The binder covered a stretch of strands and loops on a pentapeptide repeat protein from Xylanimonas. This surface ran from a patch rich in threonine and glycine, past a valine and a phenylalanine, to a cluster of charged side chains. The starting design was a 65-residue minibinder with two helices joined by a loop.

Target sequence: MDVMGEDWWARDLSDQQFDGARFVDADLSEATATGATFTDCTFRGVRFNASHWTDTAFTGCTFHRCTFFDARFERCKLVGSSFDDCTFDVLHVDGGNWSFVSLRRAPLERVEIVGARFREADLVGVKAAHAVLRGCDFSGAELLDADLTGADLTGSDLSALDPRHARLDGAIIDTTQAVALAESLGLVVHP

Starting binder: MITRSELKKLIRKEAAELYKSYGFESKEHLGLSDEMKKEKEFDKEVEKLKELYDKLYEELQKLQK

Computed backbone of the complex, before any changes:
């Protein structure tokens, strides 16, 4: 199924299933869905601006040159999906499974991501200064060269973060996380 | 010569295929316990996948020398 240059503005895609579909230069701005599935789909030059996805899966999908301005993902499953040359201004993520995603070098400065699983995610070089990344599971993730300057990391699993290879000036953490970061530096912390 | 980055991309692709086999119903709101069990089993299988690919990577590095 090929969706080429189509205007799906504000469309309700609830309960729809797409397998191996290709979206090229489509407008999905303000689209909404509950319970939709996208499996092995490709999105090139697609606008997701102000779209709202609830209990929806994007498994093994590829996003290239897509925009997610003010997009919202609630309890979504994005396992194994990749994002290249995308923008995420004012992105909101609440819960869900983003394990194994690639967001390599993604511009995440304006995101608010809460309670999501990013296990084993490729986050190398992400630009996440001042991002909100609360209560997330980053275990096994690649965070080399991440810019987390001023980011709110409260409650997140930072066990995969090497503080020697990420920018952390002004990042917000709790006491448990501070202990974890000290141990990552090789310190022995007495309880 | 395969790199650690290329290996991780392969694992990511295989993890997505594995995840699909668990038949997560996106429209089902049903028992959080049931979905949590499937996620837990997926996590276990991912660890086996990673161990297999790490072993293959090591063998390939020996042969490429």
């Amino acid at each position: 199924m090929d969706v080429m240059g189509e205007d799906w503005w504000a469309r309700d895609l609830s309960d729809q299933q797409f397998d191996g579909a290709r979206f090229v230069d489509a407008d999905l701005s303000e689209a909404t869905a509950t319970g939709a599935t996208f499996t092995d789909c490709t999105f090139r030059g697609v606008r997701f601006n102000a779209s709202h996805w609830t209990d929806t899966a994007f498994t093994g999908c590829t996003f290239h040159r897509c925009t997610f301005f003010d997009a919202r993902f609630e309890r979504c499953k994005l396992v194994g999906s990749s994002f290249d040359d995308c923008t995420f201004d004012v992105l909101h993520v609440d819960g869900g499974n983003w394990s194994f995603v690639s967001l390599r070098r993604a511009p995440l400065e304006r995101v608010e991501i809460v309670g999501a699983r990013f296990r084993e995610a490729d986050l190398v070089g992400v630009k996440a200064a001042h991002a909100v990344l609360r209560g997330c599971d980053f275990s096994g993730a690649e965070l080399l060269d991440a810019d987390l300057t001023g980011a709110d990391l409260t409650g997140s699993d930072l066990s995969a973060l090497d503080p020697r290879h990420a920018r952390l000036d002004g990042a917000i953490i709790d006491t448990t996380q501070a202990v974890a970061l000290a141990e990552s530096l090789g310190l022995v912390v007495h309880p | 010569m395969i790199t650690r980055s290329e290996l991780k991309k392969l694992i990511r692709k295989e993890a997505a295929e594995l995840y699909k086999s668990y038949g997560f119903e996106s429209k089902e709101h049903l028992g959080l316990s049931d979905e949590m069990k499937k996620e837990k089993e997926f996590d276990k299988e991912v660890e086996k996948l990673k161990e297999l690919y790490d072993k293959l990577y090591e063998e390939l590095q020996k042969l490429q020398k």

Every interface described here was generated by a model, and every effect on binding was predicted from it, not measured. Each variant was made from, and compared with, the best design up to that point, called the template. All mutations were in the binder.

## Variant 1: S5H and D43E

With S5H in helix 1 and D43E in helix 2, computed binding went up. S5 had only grazed the target's R104, whereas histidine lay against it and formed a hydrogen bond. D43 had made salt bridges to target R117 and R119, and the longer glutamate kept only the latter. The binder's R12 also shifted, trading a hydrogen bond to the target backbone at F100 for one at E120 and pairing with target E142. Neither mutation could be credited alone, and both entered the template.

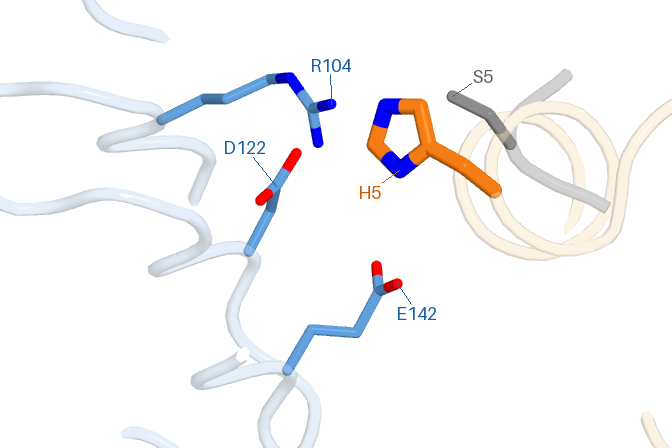
S5H near target R104, D122 and E142, with the old side chain in gray, the new one in orange and target residues in blue. Throughout, dashed lines are the polar contacts of just the one model drawn; some don't hold up in repeat predictions, and the text doesn't count them.

## Variant 2: E17Y

E17Y, in helix 1, ranked lower than the template. The glutamate had sat near the target's D40, so removing its charge might have eased a repulsion. However, the variant could not be placed reliably on the target, which left the loss unexplained.

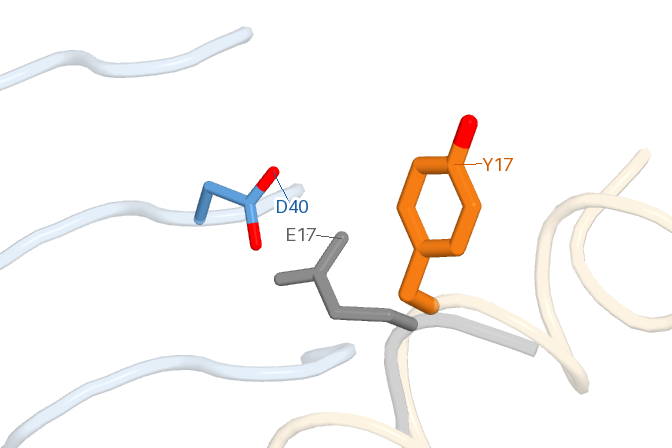
E17Y beside target D40.

## Variant 3: S26P

The loop mutation S26P raised computed binding and was carried forward. Serine had rested on target T56 alone, while proline also reached G35 and T37. Its compact, nonpolar ring probably suited this patch of small residues, and its restricted backbone may have steadied the loop.

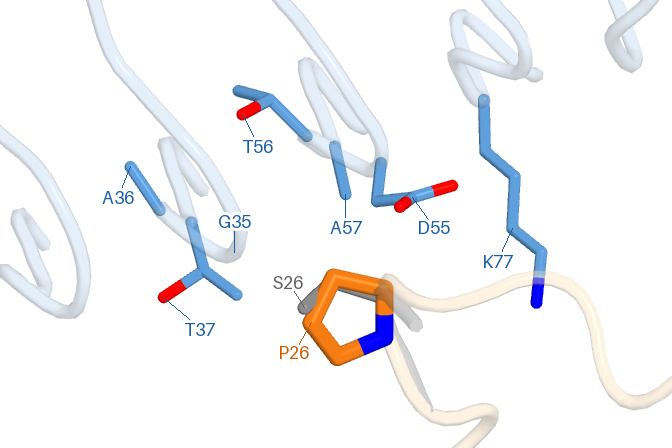
S26P among target residues including G35, T37 and T56.

## Variant 4: E39V

Computed binding went down with E39V in helix 2. Glutamate had formed a salt bridge with the target's R117, which the short, neutral valine hardly reached. Losing that charge pair was the likely cost, although contacts elsewhere also shifted.

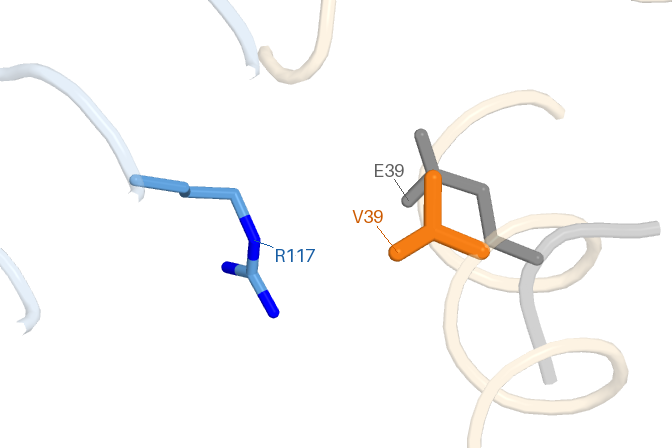
E39V next to target R117.

## Variant 5: Y19L

Y19L, in helix 1, ranked far lower. Tyrosine had lain across target T59 and V79, and the leucine variant gave no trustworthy arrangement of the complex. A branched side chain may have been a poor substitute for the flat ring, but there were no dependable new contacts to check.

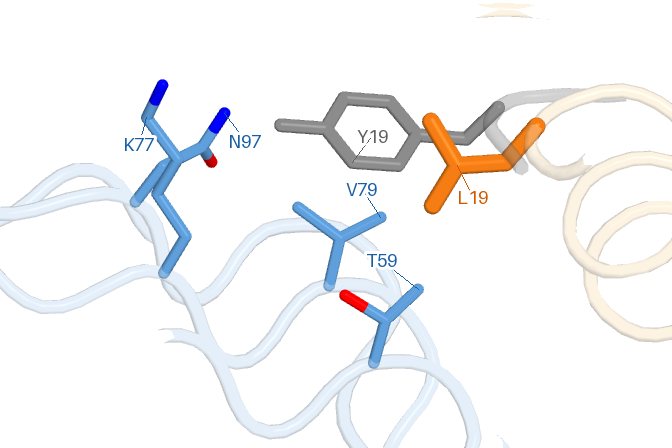
Y19L laid onto the earlier design's pose, with target T59, K77, V79 and N97.

## Variant 6: K50W

Introducing K50W into helix 2 sent computed binding sharply down. Lysine had made a salt bridge with target E120. Tryptophan still touched that glutamate and hydrogen-bonded to it, but carried no charge. This suggested that a bulky neutral ring could not replace a cation beside the carboxylate.

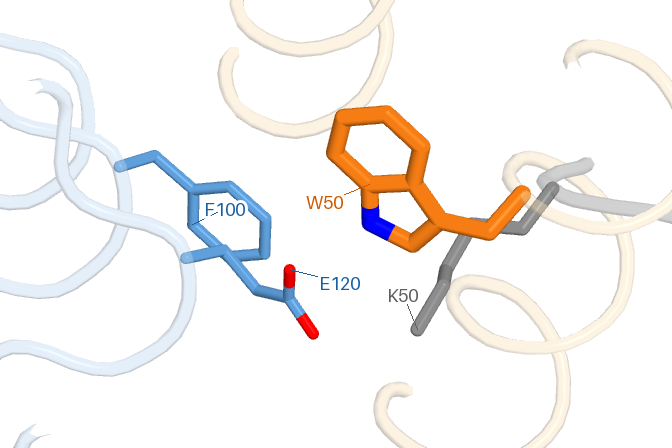
K50W with target F100 and E120.

## Variant 7: E39R

The charge reversal E39R ranked far below the template. It replaced the salt bridge to target R117 with two positive charges close together, and a new bridge from the binder's E43 to R117 did not make up for it. Alongside E39V, this fitted an electrostatic reading: removing the attraction hurt, and turning it into repulsion hurt more.

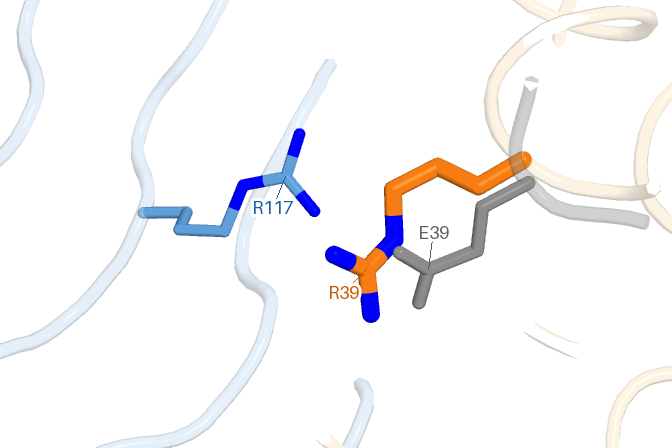
E39R beside target R117.

## Variant 8: K20R

K20R, in helix 1, brought a large drop in computed binding. Lysine had touched target T39, D40 and T59 and formed a salt bridge with D40. Arginine kept all of this except the T59 contact. Its broad guanidinium group may have fitted less well between the threonines, though so small a contact change hardly explained the size of the drop.

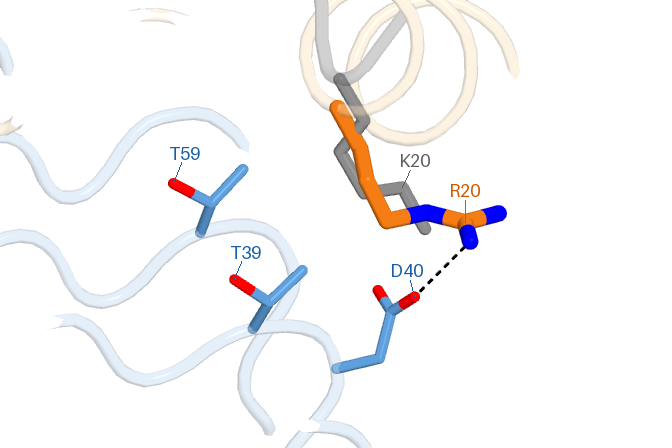
K20R with target T39, D40 and T59.

## Variant 9: H5Y

Changing position 5 again, with H5Y, lowered the ranking. In the template, histidine hydrogen-bonded to both R104 and E142 of the target. Tyrosine stayed against R104 but made neither bond. Histidine's two ring nitrogens can donate and accept hydrogen bonds, which probably suited these oppositely charged neighbors.

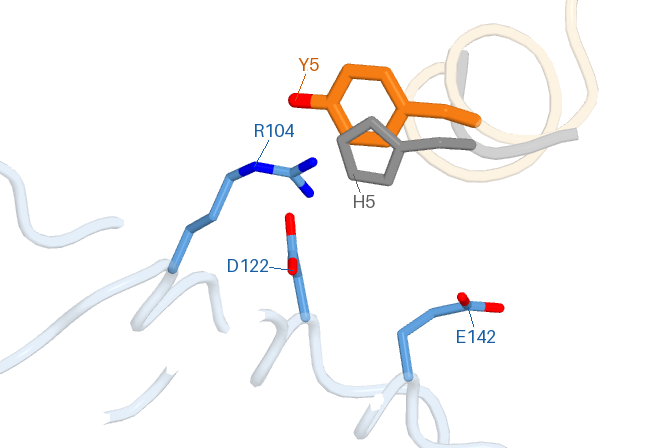
H5Y near target R104, D122 and E142.

## Variant 10: K27L

In the loop, K27L reduced computed binding. Leucine preserved the contact with target D55, but the hydrogen bond from this position's backbone to target K77 disappeared. The substitution may have shifted the loop, and it also removed a positive charge near an aspartate.

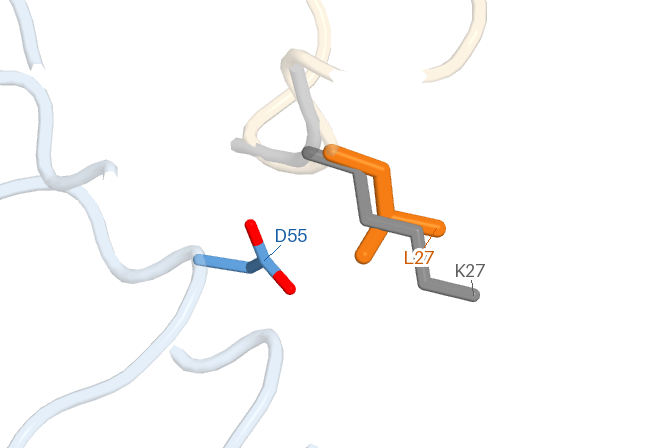
K27L next to target D55.

## Variant 11: Y19F

Y19F ranked lower than the template. Phenylalanine covered target T59 and V79 as tyrosine had, so the contacts did not reveal why the hydroxyl mattered. The loss was milder than with leucine, consistent with the six-membered ring doing part of the work.

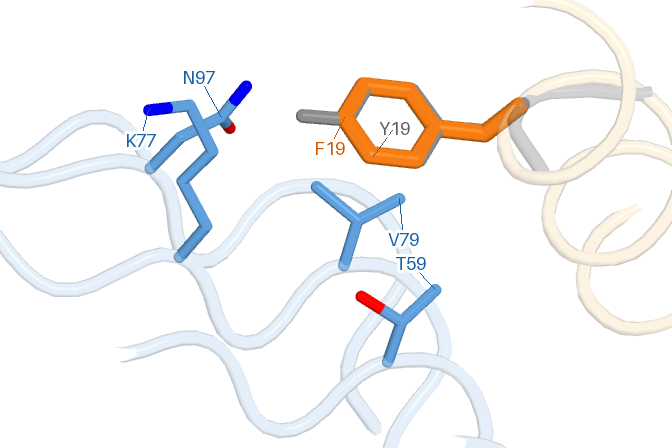
Y19F with target T59, K77, V79 and N97.

## Variant 12: R12K and E28K

When R12K in helix 1 was combined with E28K in the loop, computed binding fell steeply. R12 had leaned on target F100 and D122, hydrogen-bonded to the backbone of E120 and A121, and paired with E142. The binder's E28 had touched target R75. The variant's placement was too uncertain to interpret. Lysine might have failed to sustain arginine's network at 12, or been repelled by R75 at 28, but the two effects could not be separated.

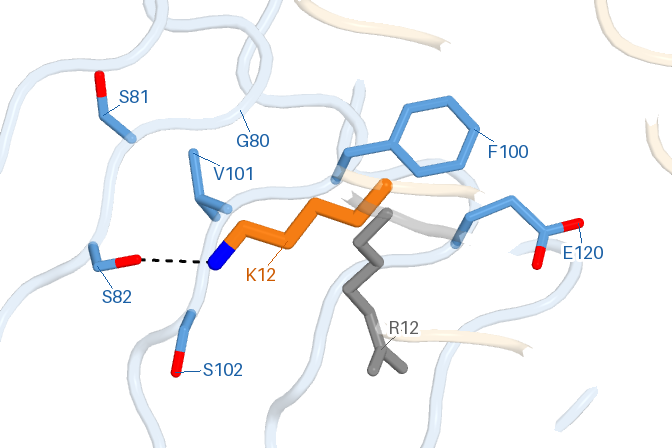
R12K among target residues including G80, F100 and E120.

## Variant 13: P26K

The P26K variant ranked lower. Proline's contacts with target G35, T37 and T56 vanished, and lysine found no lasting partner. With serine also ranking below proline, the compact ring seemed the best match tried for this patch.

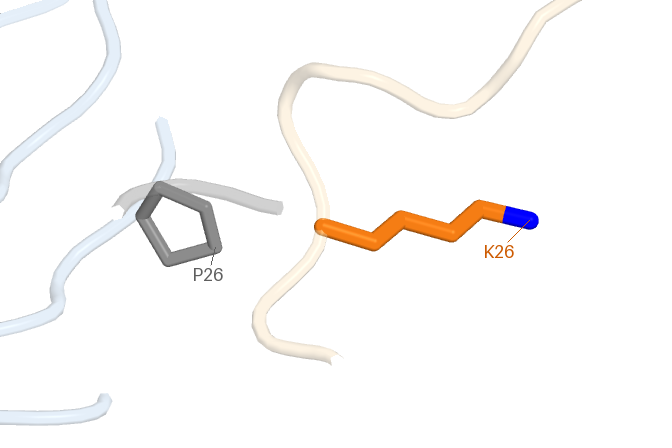
P26K with the old binder laid onto the new pose and no target residue close enough to draw.

## Variant 14: Y19H

Computed binding went far down with Y19H. Histidine kept tyrosine's contact with target V79 but lost T59, and the binder's H5 and R12 each gave up a hydrogen bond. Taken together, the substitutions at 19 pointed to a need for a ring large enough to span both target residues, preferably with its hydroxyl.

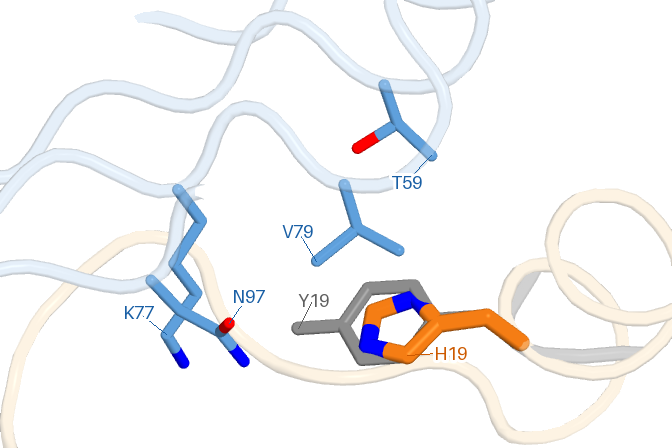
Y19H near target T59, K77, V79 and N97.

## Variant 15: A16L

A16L, in helix 1, ranked higher and became the template. Alanine had scarcely reached target G80, while leucine settled against both G60 and G80. Because glycines have no side chain, they probably left a hollow that the larger residue filled. The binder's K8 also gained a salt bridge to target E120, and its E17 no longer sat close to target D40.

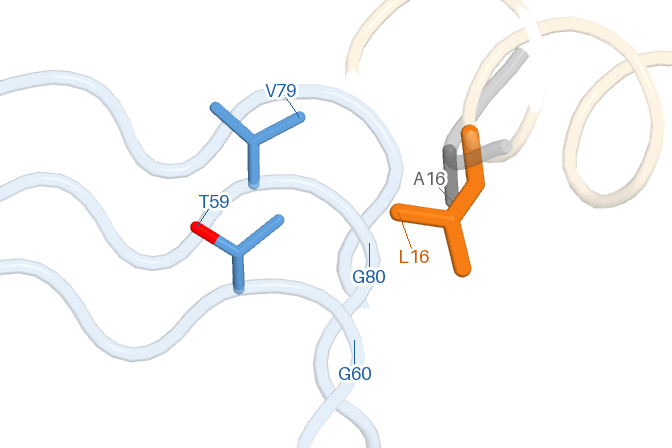
A16L with target T59, G60, V79 and G80.

## Variant 16: Q64N

Q64N left computed binding about the same, so the template was retained. Neither amide, near the end of helix 2, engaged the target consistently.

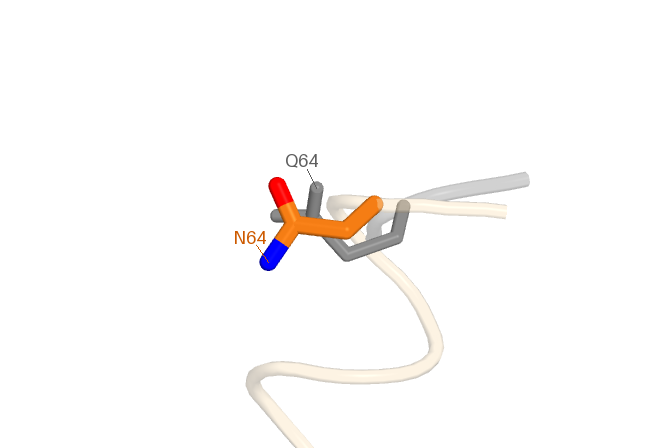
Q64N, with no target residue near enough to be shown.

## The resulting design

The best design was variant 15, carrying S5H, A16L, S26P and D43E. It ranked far higher than the starting binder, and its interface was predicted with confidence.

Final binder: MITRHELKKLIRKEALELYKSYGFEPKEHLGLSDEMKKEKEFEKEVEKLKELYDKLYEELQKLQK

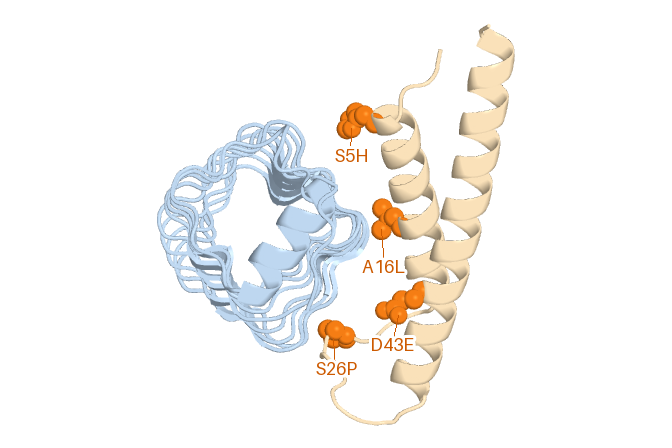
The whole final complex, with the target in pale blue, the binder in pale orange and side chains that differ from the start as orange spheres.

## What this target wanted

On the uncharged part of the surface, the predictions favored close shape matching: leucine at binder position 16 over target G60 and G80, tyrosine at 19 across T59 and V79, and proline at 26 against G35, T37 and T56. The binder's A15, F42 and V46 gave target F100 nonpolar company, though they were never varied.

Around that area, they favored complementary polar groups: histidine at 5 for target R104 and E142, lysine at 20 for D40, glutamate at 39 for R117, and lysine at 50 for E120. Lysine was also preferred over leucine at 27. The binder's R12 network and the E43 bridge to target R119 belonged to the best interface, but both positions were changed only in pairs.

The changes to avoid, by these predictions, were removing or reversing the paired charges, shrinking Y19, and replacing P26 with a flexible residue. Even conservative swaps such as K20R and Y19F lowered computed binding, so the target appeared to want the particular side chain as well as its chemical class.